The starting design was a 93-residue minibinder directed against a universal stress protein from Pseudomonadota. It sat with its fourth strand paired along a target strand, its helix against a target helix, and its loops around the rim. All structures and binding effects described here were computed rather than measured.

Target sequence: MYTHILISTDGSELAWKGVDHGLSLADENGSKVTIITVTEQFPVPSIGASRWGMAGMDPDRFEDANTRHAKAILSAAKAAAEEMGLTVETLHIPNALPAAAIVDAAKKQGCDLIVMASHGYRGIKRVLLGSQTAEVVATAHVPVLVVH

Starting design: SLEDYNAFDLEPVETVELSKEEDFPALVLIFEGVPVPDAKGNDVPHYALQLVKKVYGKVDTVLVYVPPDKDKDLALDNLKKKWKKIKEKAKAQ

The two are predicted to dock like this:
Amino acid sequence: MYTHILISTDGSELAWKGVDHGLSLADENGSKVTIITVTEQFPVPSIGASRWGMAGMDPDRFEDANTRHAKAILSAAKAAAEEMGLTVETLHIPNALPAAAIVDAAKKQGCDLIVMASHGYRGIKRVLLGSQTAEVVATAHVPVLVVH
Amino acid sequence: SLEDYNAFDLEPVETVELSKEEDFPALVLIFEGVPVPDAKGNDVPHYALQLVKKVYGKVDTVLVYVPPDKDKDLALDNLKKKWKKIKEKAKAQ
Repeated sequence: MYTHILISTDGSELAWKGVDHGLSLADENGSKVTIITVTEQFPVPSIGASRWGMAGMDPDRFEDANTRHAKAILSAAKAAAEEMGLTVETLHIPNALPAAAIVDAAKKQGCDLIVMASHGYRGIKRVLLGSQTAEVVATAHVPVLVVH
Repeated sequence: SLEDYNAFDLEPVETVELSKEEDFPALVLIFEGVPVPDAKGNDVPHYALQLVKKVYGKVDTVLVYVPPDKDKDLALDNLKKKWKKIKEKAKAQ
């Protein structure tokens, strides 16, 4: 029986399947839930290009946009949980590498399951994990439920 | 056949049939030694469990990857419970 489930989402339509699966498991098992979203680092321009010209946006505006996006994702996921009668914790990790942040959060929070989507290729005879999901699966100390 | 939806280029070490019902067939495929590349590109063998289910003609799959030092039978038991609830909700509609 899983006691604390970490659900990772990037707000995509496929990630919503992962949220639904994770919340359904938590509702069934009486599990504690943390819903996490990780937003990327600001890209640093190469030498010979202006720091701002290559990115098209300054770092503060980039981070503000990411924060608004993460808040919208987490607010929607929390609302879905509340419709099921669940109280969940939400966590935004800004300016980070997603796989490392997800695994670290699972460890720090004492989660015993990670739930996430894979945006990888789905072939006729096999499924490949996206690179971030593969890294989470490879480095996690707990089982990972992957939605395709 | 639901076995045709095998997500891996591997033979399962076990197949657990959960339902033969026409509108709700389901099974779990269990795999050992599934290679998962780490950050250095080295393959780390994992157990994988694949729930393959069809609900009113719609096929769906759920994958659970289990580290080699964790209990794959716990993951199987949780997938069985999950399927039971999915089937109950679908039939109530």

Binder L63 and Y65 made backbone hydrogen bonds to target V146 and V144, respectively, while binder V62 and V64 rested on target L145 and binder V66 on target P143. Nearby, binder D60 formed a salt bridge with target K17. Along the binder helix, L74, N78, K82 and K85 met target M1, Y2, H21 and E28, in that order. This design was the first to serve as the current lead, against which each variant was compared.

## Variant 1: A7Q, F8Y, K70T

All three edits lay in binder loops. A7 had touched target V127 and shared a backbone hydrogen bond with it, while F8 and K70 had only grazed target K125 and H141. It seemed from the prediction that these edits, placed in the current lead, were unfavorable to binding. Binder Q7 lost the hydrogen bond, Y8 brushed target R126, and T70 settled on target P143. The lost backbone link was a plausible cause, though it was not isolated.

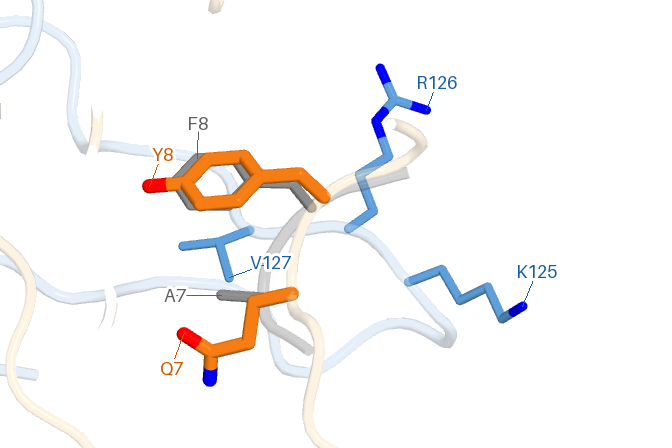
A7Q and F8Y beside target K125, R126 and V127, with old side chains in gray, new ones in orange and target residues in blue. The close-ups each come from a single predicted structure, whose polar contacts are dashed; a bond that most other predictions lack is treated as absent in the text.

## Variant 2: N6H, Y65T, L74V

Binder Y65 had covered target L129, V137 and V146 from the paired strand. In the helix, L74 had touched target M1, and loop residue N6 had skimmed target K125 and R126. Predicted affinity after the edits stood far below that of the current lead. No reliable binding arrangement emerged. Threonine was probably too small to cover the hydrophobic patch beneath the ring, although the other edits may have contributed.

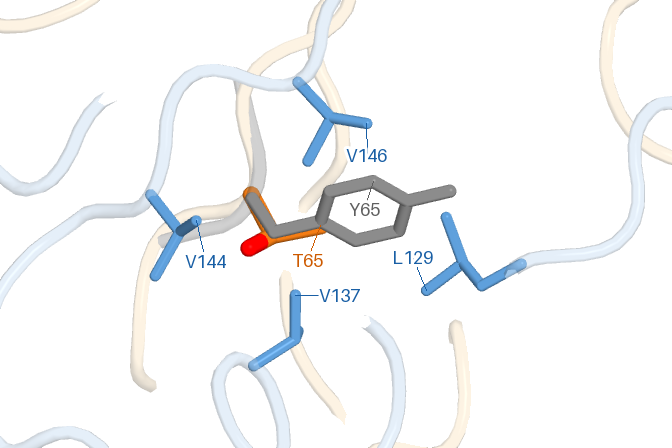
Y65T laid onto the earlier design's pose, with target L129, V137, V144 and V146.

## Variant 3: F8W, V66T

Binder loop residue F8 had scarcely reached target K125, whereas strand residue V66 had rested on target P143. According to the prediction, this variant bound the target far worse than the current lead. Binder W8 lay against target R126, but T66 nearly lost its hold on target P143. Threonine swaps a methyl of valine for a hydroxyl, which likely suited the nonpolar proline ring poorly. A cost from the tryptophan could not be excluded.

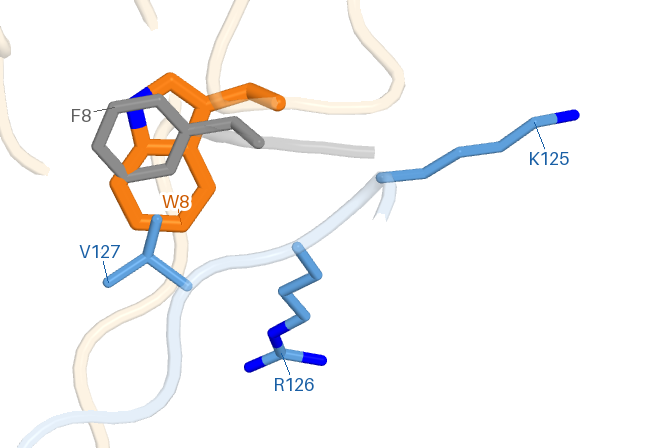
F8W with target K125, R126 and V127.

## Variant 4: D38F, V64Y, A75W

Aromatic rings entered a binder loop, the paired strand and the helix. V64 had touched target L145, while D38 and A75 had made glancing contact with target A138 and Y2. Our model suggested that the edits greatly hindered recognition of the target.

Yet each new side chain reached further. Binder F38 met target E135, A138 and T139; binder Y64 hydrogen-bonded to target Y2 and touched target L113 and L145; and binder W75 met target Y2 and P143. These contacts did not explain the loss, though the rings converging on target Y2 may have crowded the interface.

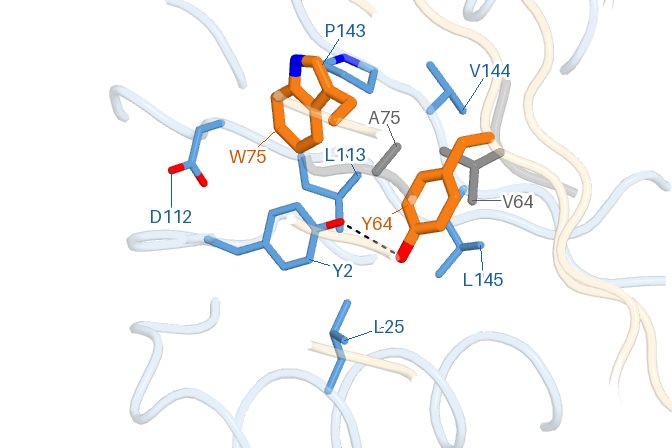
V64Y and A75W among target Y2, L113, P143 and L145.

## Variant 5: V66Y

This single edit replaced the binder strand valine that sat on target P143. The thing to know about V66Y was that it weakened the predicted interaction. The tyrosine still touched that proline, and binder P67 gained contact with target H141. Since contact was preserved, the likelier problem was shape, with a large, flat ring fitting less well than a compact, branched side chain.

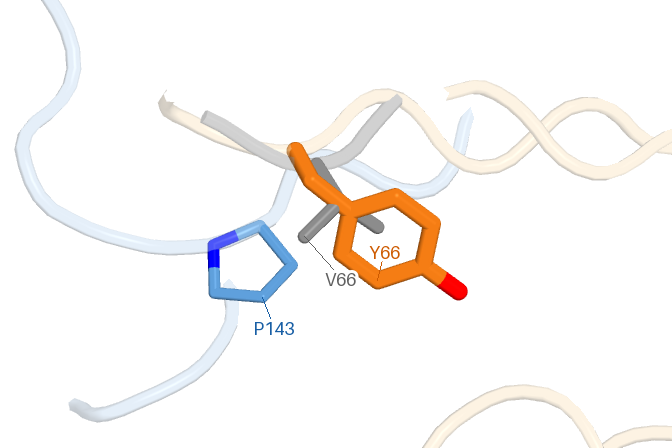
V66Y beside target P143.

## Variant 6: V36Y, D60Y, K70L

In the binder loops, V36 had lain against target V137 and A138, and K70 had grazed target H141. Strand residue D60 had paired with target K17. The variant was predicted to bind the target far worse, and it could not be placed with confidence. Tyrosine could not supply the aspartate's negative charge and may have been too bulky at binder position 36, so either edit could have mattered.

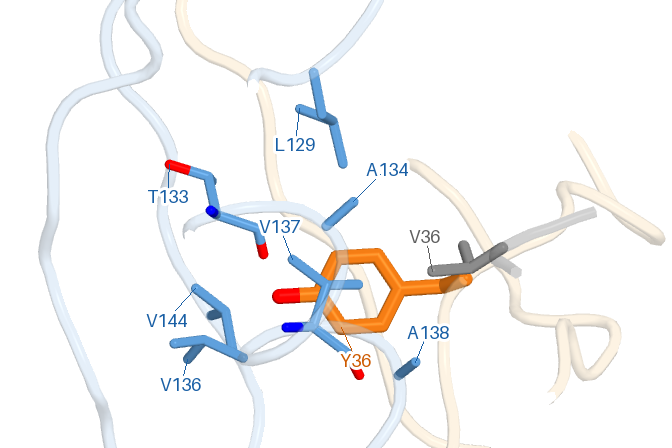
V36Y laid onto the earlier design's pose, near target A134, V137 and A138.

## Variant 7: P37V, L63P, N78D

Binder L63 had touched target V127 and H148 and hydrogen-bonded through its backbone to target V146. Helix residue N78 had met target Y2, and loop residue P37 had brushed target A134 and A138. In the current lead, these edits seemed highly unfavorable to computed binding. The model offered no trustworthy complex. Proline lacks a backbone amide hydrogen and distorts strands, making L63P the chief suspect among the three.

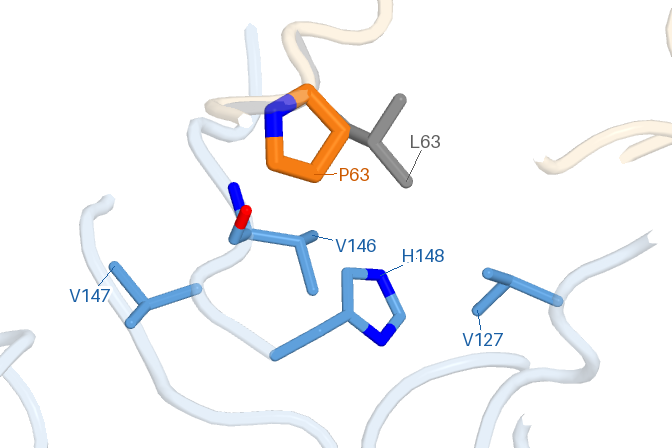
L63P laid onto the earlier design's pose, with target V127, V146 and H148.

## Variant 8: V62I, K85R

Binder V62 had touched target L145 from the strand, and K85 had leaned on target E28 from the helix. Modelled affinity after these edits stood above that of the current lead, and both were carried forward. Binder I62 kept its contact and also reached target H21, while R85 formed salt bridges with target D27 and E28. Fuller hydrophobic packing, a broad guanidinium group facing adjacent acids, or both could have accounted for the gain.

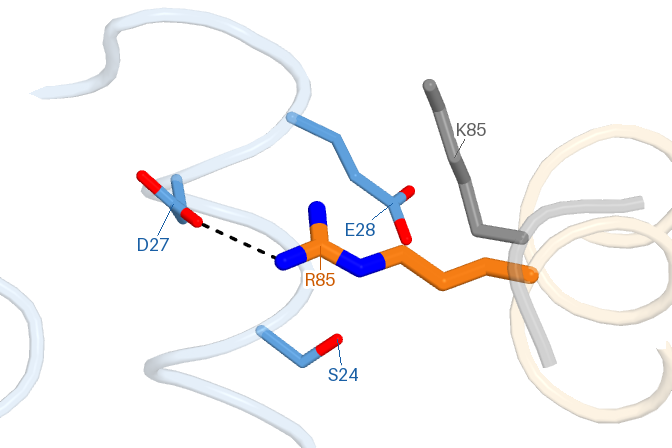
K85R with target S24, D27 and E28.

## Variant 9: P37V, V44L, V66I

Binder loop residues P37 and V44 had both skimmed target A138, and strand residue V66 had sat on target P143. According to the prediction, the variant bound better than the current lead, which it replaced.

The new loop side chains remained marginal. Binder I66 stayed on target P143, where binder K70 now joined it. Isoleucine may have covered the proline more fully without the polarity of threonine or the bulk of tyrosine, although the loop edits could have shared the credit.

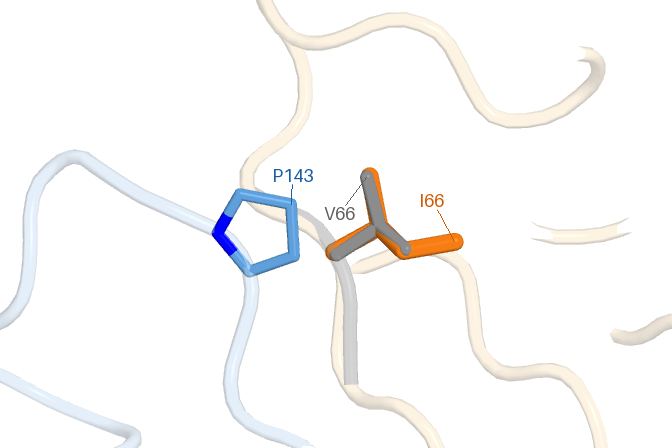
V66I beside target P143.

## Variant 10: V37E, V59P

Binder V37 had only grazed target A138 from its loop, and V59, early in the fourth strand, had no lasting target contact. Our model suggested that the edits did not appreciably affect recognition, so the current lead stayed. Binder E37 remained peripheral and P59 out of contact. Elsewhere, binder D60 regained a salt bridge to target K17 that the current lead lacked, and binder K70 left target P143. Both edited sites probably lay too far out to matter much.

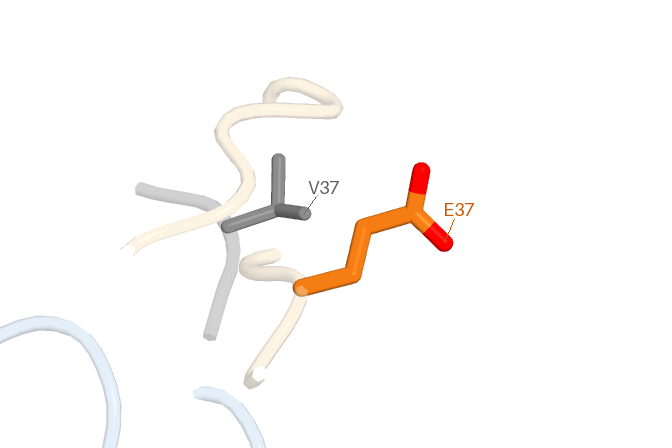
V37E, with no target residue close enough to be drawn.

## Variant 11: I62F, K70L, R85Y

In the current lead, strand residue I62 touched target L145, loop residue K70 touched target P143, and helix residue R85 lay on target S24 while pairing with target D27. The main point about these edits was that they sharply weakened the computed interaction.

Binder F62 traded target L145 for H21, binder L70 met target V142 and P143, and binder Y85 rested on target E28 without a salt bridge. Binder N78 also lost a hydrogen bond to target N29, and binder K82 lost contacts with target H21. The missing charge and the bulkier strand residue may together have unsettled the helix.

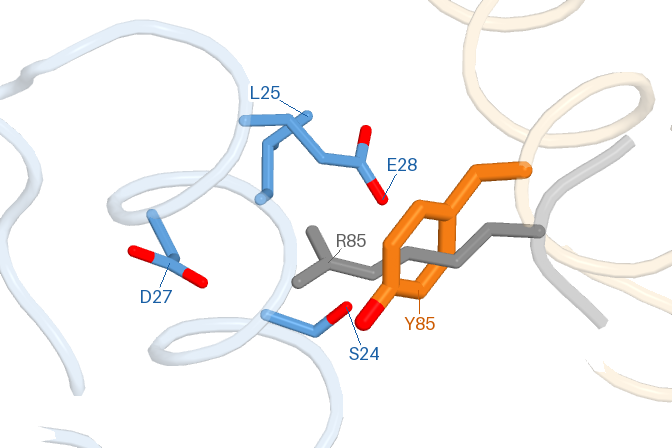
R85Y with target S24, L25, D27 and E28.

## Variant 12: K82L

Binder helix residue K82 had lain against target H21, hydrogen-bonding to its side chain and backbone. The K82L variant was predicted to bind the target better and became the current lead. Leucine gave up those bonds but touched both target H21 and L25. Along the binder strand, D60, T61 and I62 gained contacts with target K17, H148 and H21, respectively. This lone edit suggested that nonpolar packing was worth more here than hydrogen bonds from a charged group that is costly to remove from water.

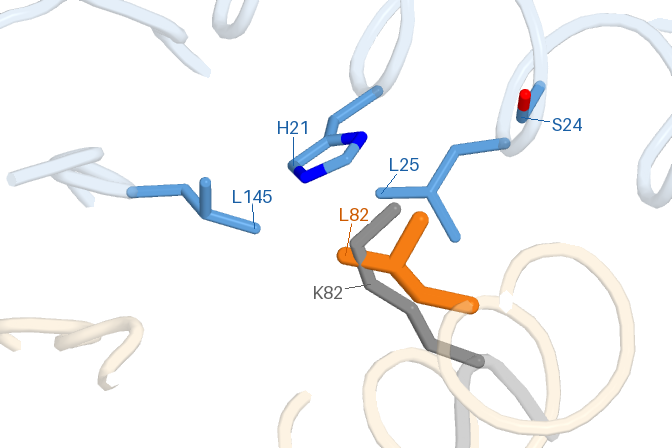
K82L among target H21, S24, L25 and L145.

## Variant 13: A7P, V36I, Y65F

In the binder loops, A7 had hydrogen-bonded to the backbone of target V127, and V36 had touched target A138. Strand residue Y65 had covered target L129, V137 and V146. Placed in the current lead, the edits seemed inconsequential for predicted binding and were not kept.

Binder F65 preserved the tyrosine's contacts, implying that the ring mattered more than the hydroxyl. Binder P7 lost the backbone bond but met target L128, and binder I36 added target V137, so gains and losses may have cancelled.

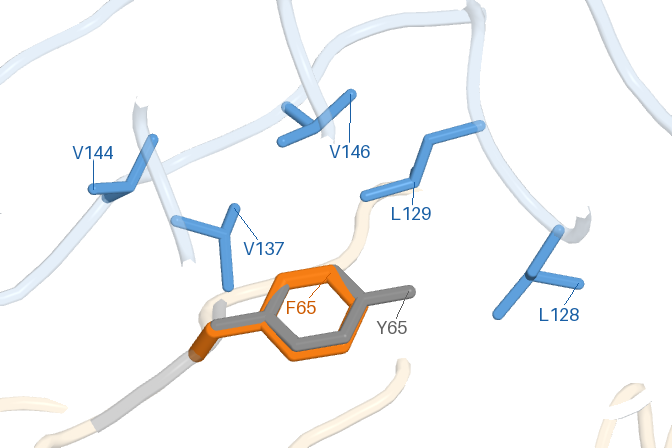
Y65F with target L128, L129, V137, V144 and V146.

## Variant 14: A7P, Y65F, L74K

The same edits at binder A7 and Y65 now came with one at helix residue L74, which had touched target M1 and Y2. Computed affinity stood about level with that of the current lead, which was retained. Binder F65 again held its patch, P7 merely brushed target R126, and K74 kept the leucine's partners, presumably through its long hydrocarbon stem. The backbone bond to target V127 again looked dispensable, weakening it as an explanation for variant 1.

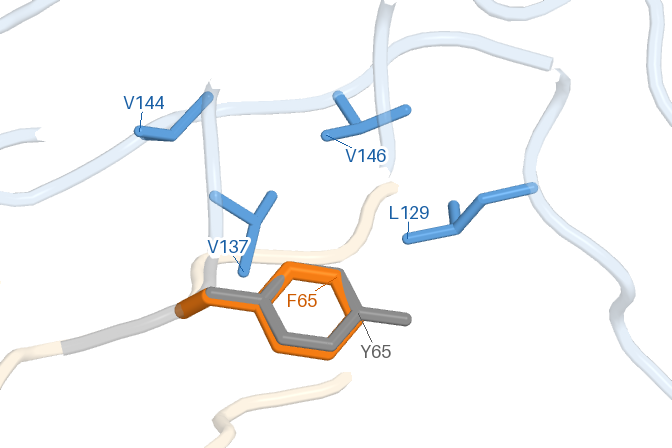
Y65F with target L129, V137, V144 and V146.

## Variant 15: D43P, V64L, R85K

Binder loop residue D43 had made no steady contact, and strand residue V64 had touched target L145. Helix residue R85 had paired with target D27 and E28 and hydrogen-bonded to the backbone of target S24. According to the prediction, the variant bound much like the current lead, and it was set aside.

Binder L64 extended to target P143 and V144, while K85 lost the hydrogen bond but kept the salt bridges. In this setting, positive charge appeared to matter more than arginine itself.

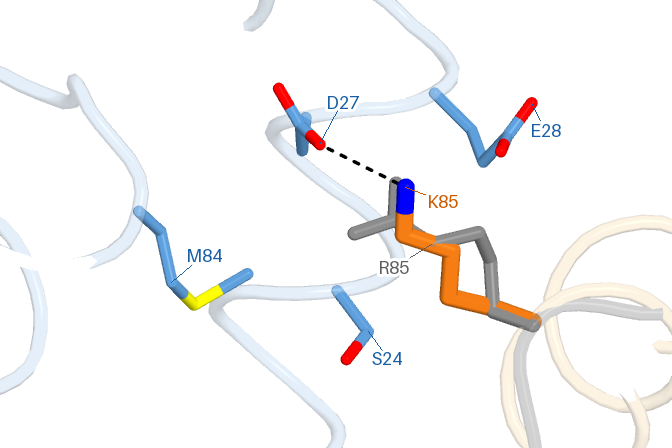
R85K with target S24, D27, E28 and M84.

## Variant 16: D9G, D43P, N78Q

Neither binder loop aspartate had engaged the target consistently. Helix residue N78 had touched target Y2 and L25 and hydrogen-bonded to target N29. Our model suggested that the edits left recognition essentially unchanged, and none was carried forward. Binder Q78 kept those partners and added target M1, while binder L82 lost target L25. The longer amide apparently did the same job as the shorter one.

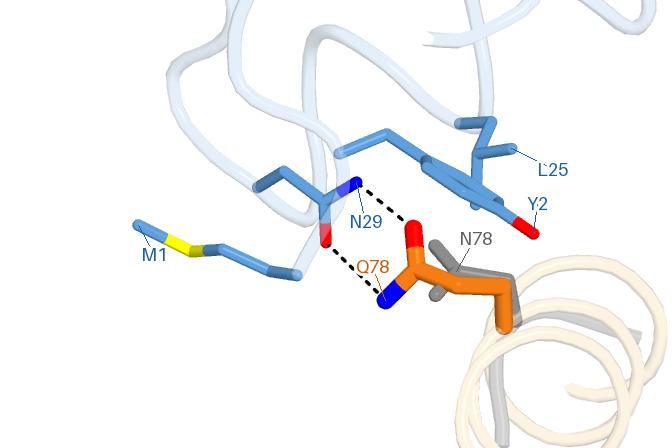
N78Q with target M1, Y2, L25 and N29.

## Variant 17: V37I, A75V

Binder V37 in the loop and A75 in the helix had lightly touched target A138 and Y2, respectively. The thing to know about these edits was that they left the predicted interaction about as it was, so the current lead stood. Binder I37 stayed marginal and V75 reached target P143, but binder K81 and R85 lost hydrogen bonds to target N29 and S24. The added packing may simply have offset those losses.

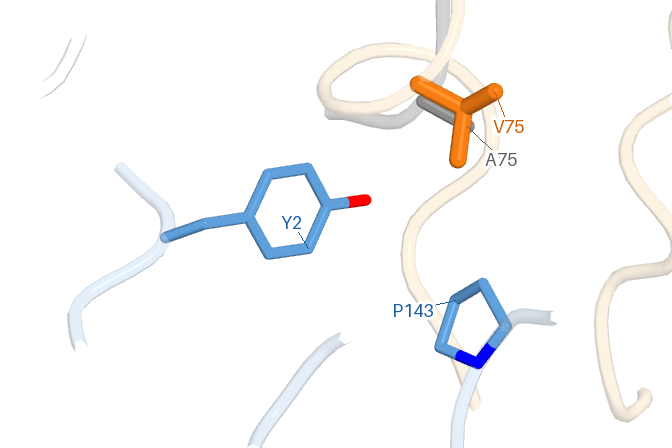
A75V with target Y2 and P143.

## The resulting design

Variant 12 was the best overall, combining P37V, V44L, V62I, V66I, K82L and K85R. It was predicted to bind far better than the starting design, and its interface was modelled with confidence.

Final sequence: SLEDYNAFDLEPVETVELSKEEDFPALVLIFEGVPVVDAKGNDLPHYALQLVKKVYGKVDTILVYIPPDKDKDLALDNLKKLWKRIKEKAKAQ

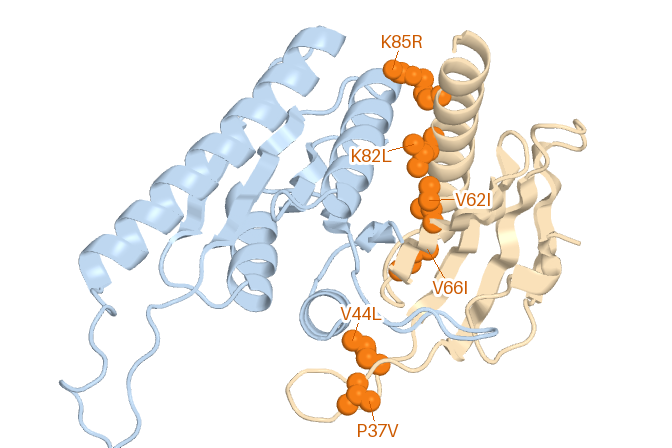
The whole final complex, with the target in pale blue, the binder in pale orange and side chains that differ from the start as orange spheres.

The predictions favored an intact binder strand, paired through positions 63 and 65 with target V146 and V144. They favored tyrosine or phenylalanine at binder position 65, over target L129, V137 and V146, and medium-sized aliphatic side chains at binder positions 62, 64 and 66, along target L145 and P143. On the binder helix, they favored leucine at 82 against target H21 and L25 and a positive charge at 85 facing target D27 and E28, and accepted either amide at 78 near target N29. Peripheral binder positions such as 37 and 43 were tolerant.

The predictions counted against tyrosine at binder position 66. Less certainly, because these edits came in groups, they argued for avoiding proline at binder position 63, threonine at 65 or 66, loss of charge at 60 or 85, and aromatic bulk at 36, 62, 64 or 75.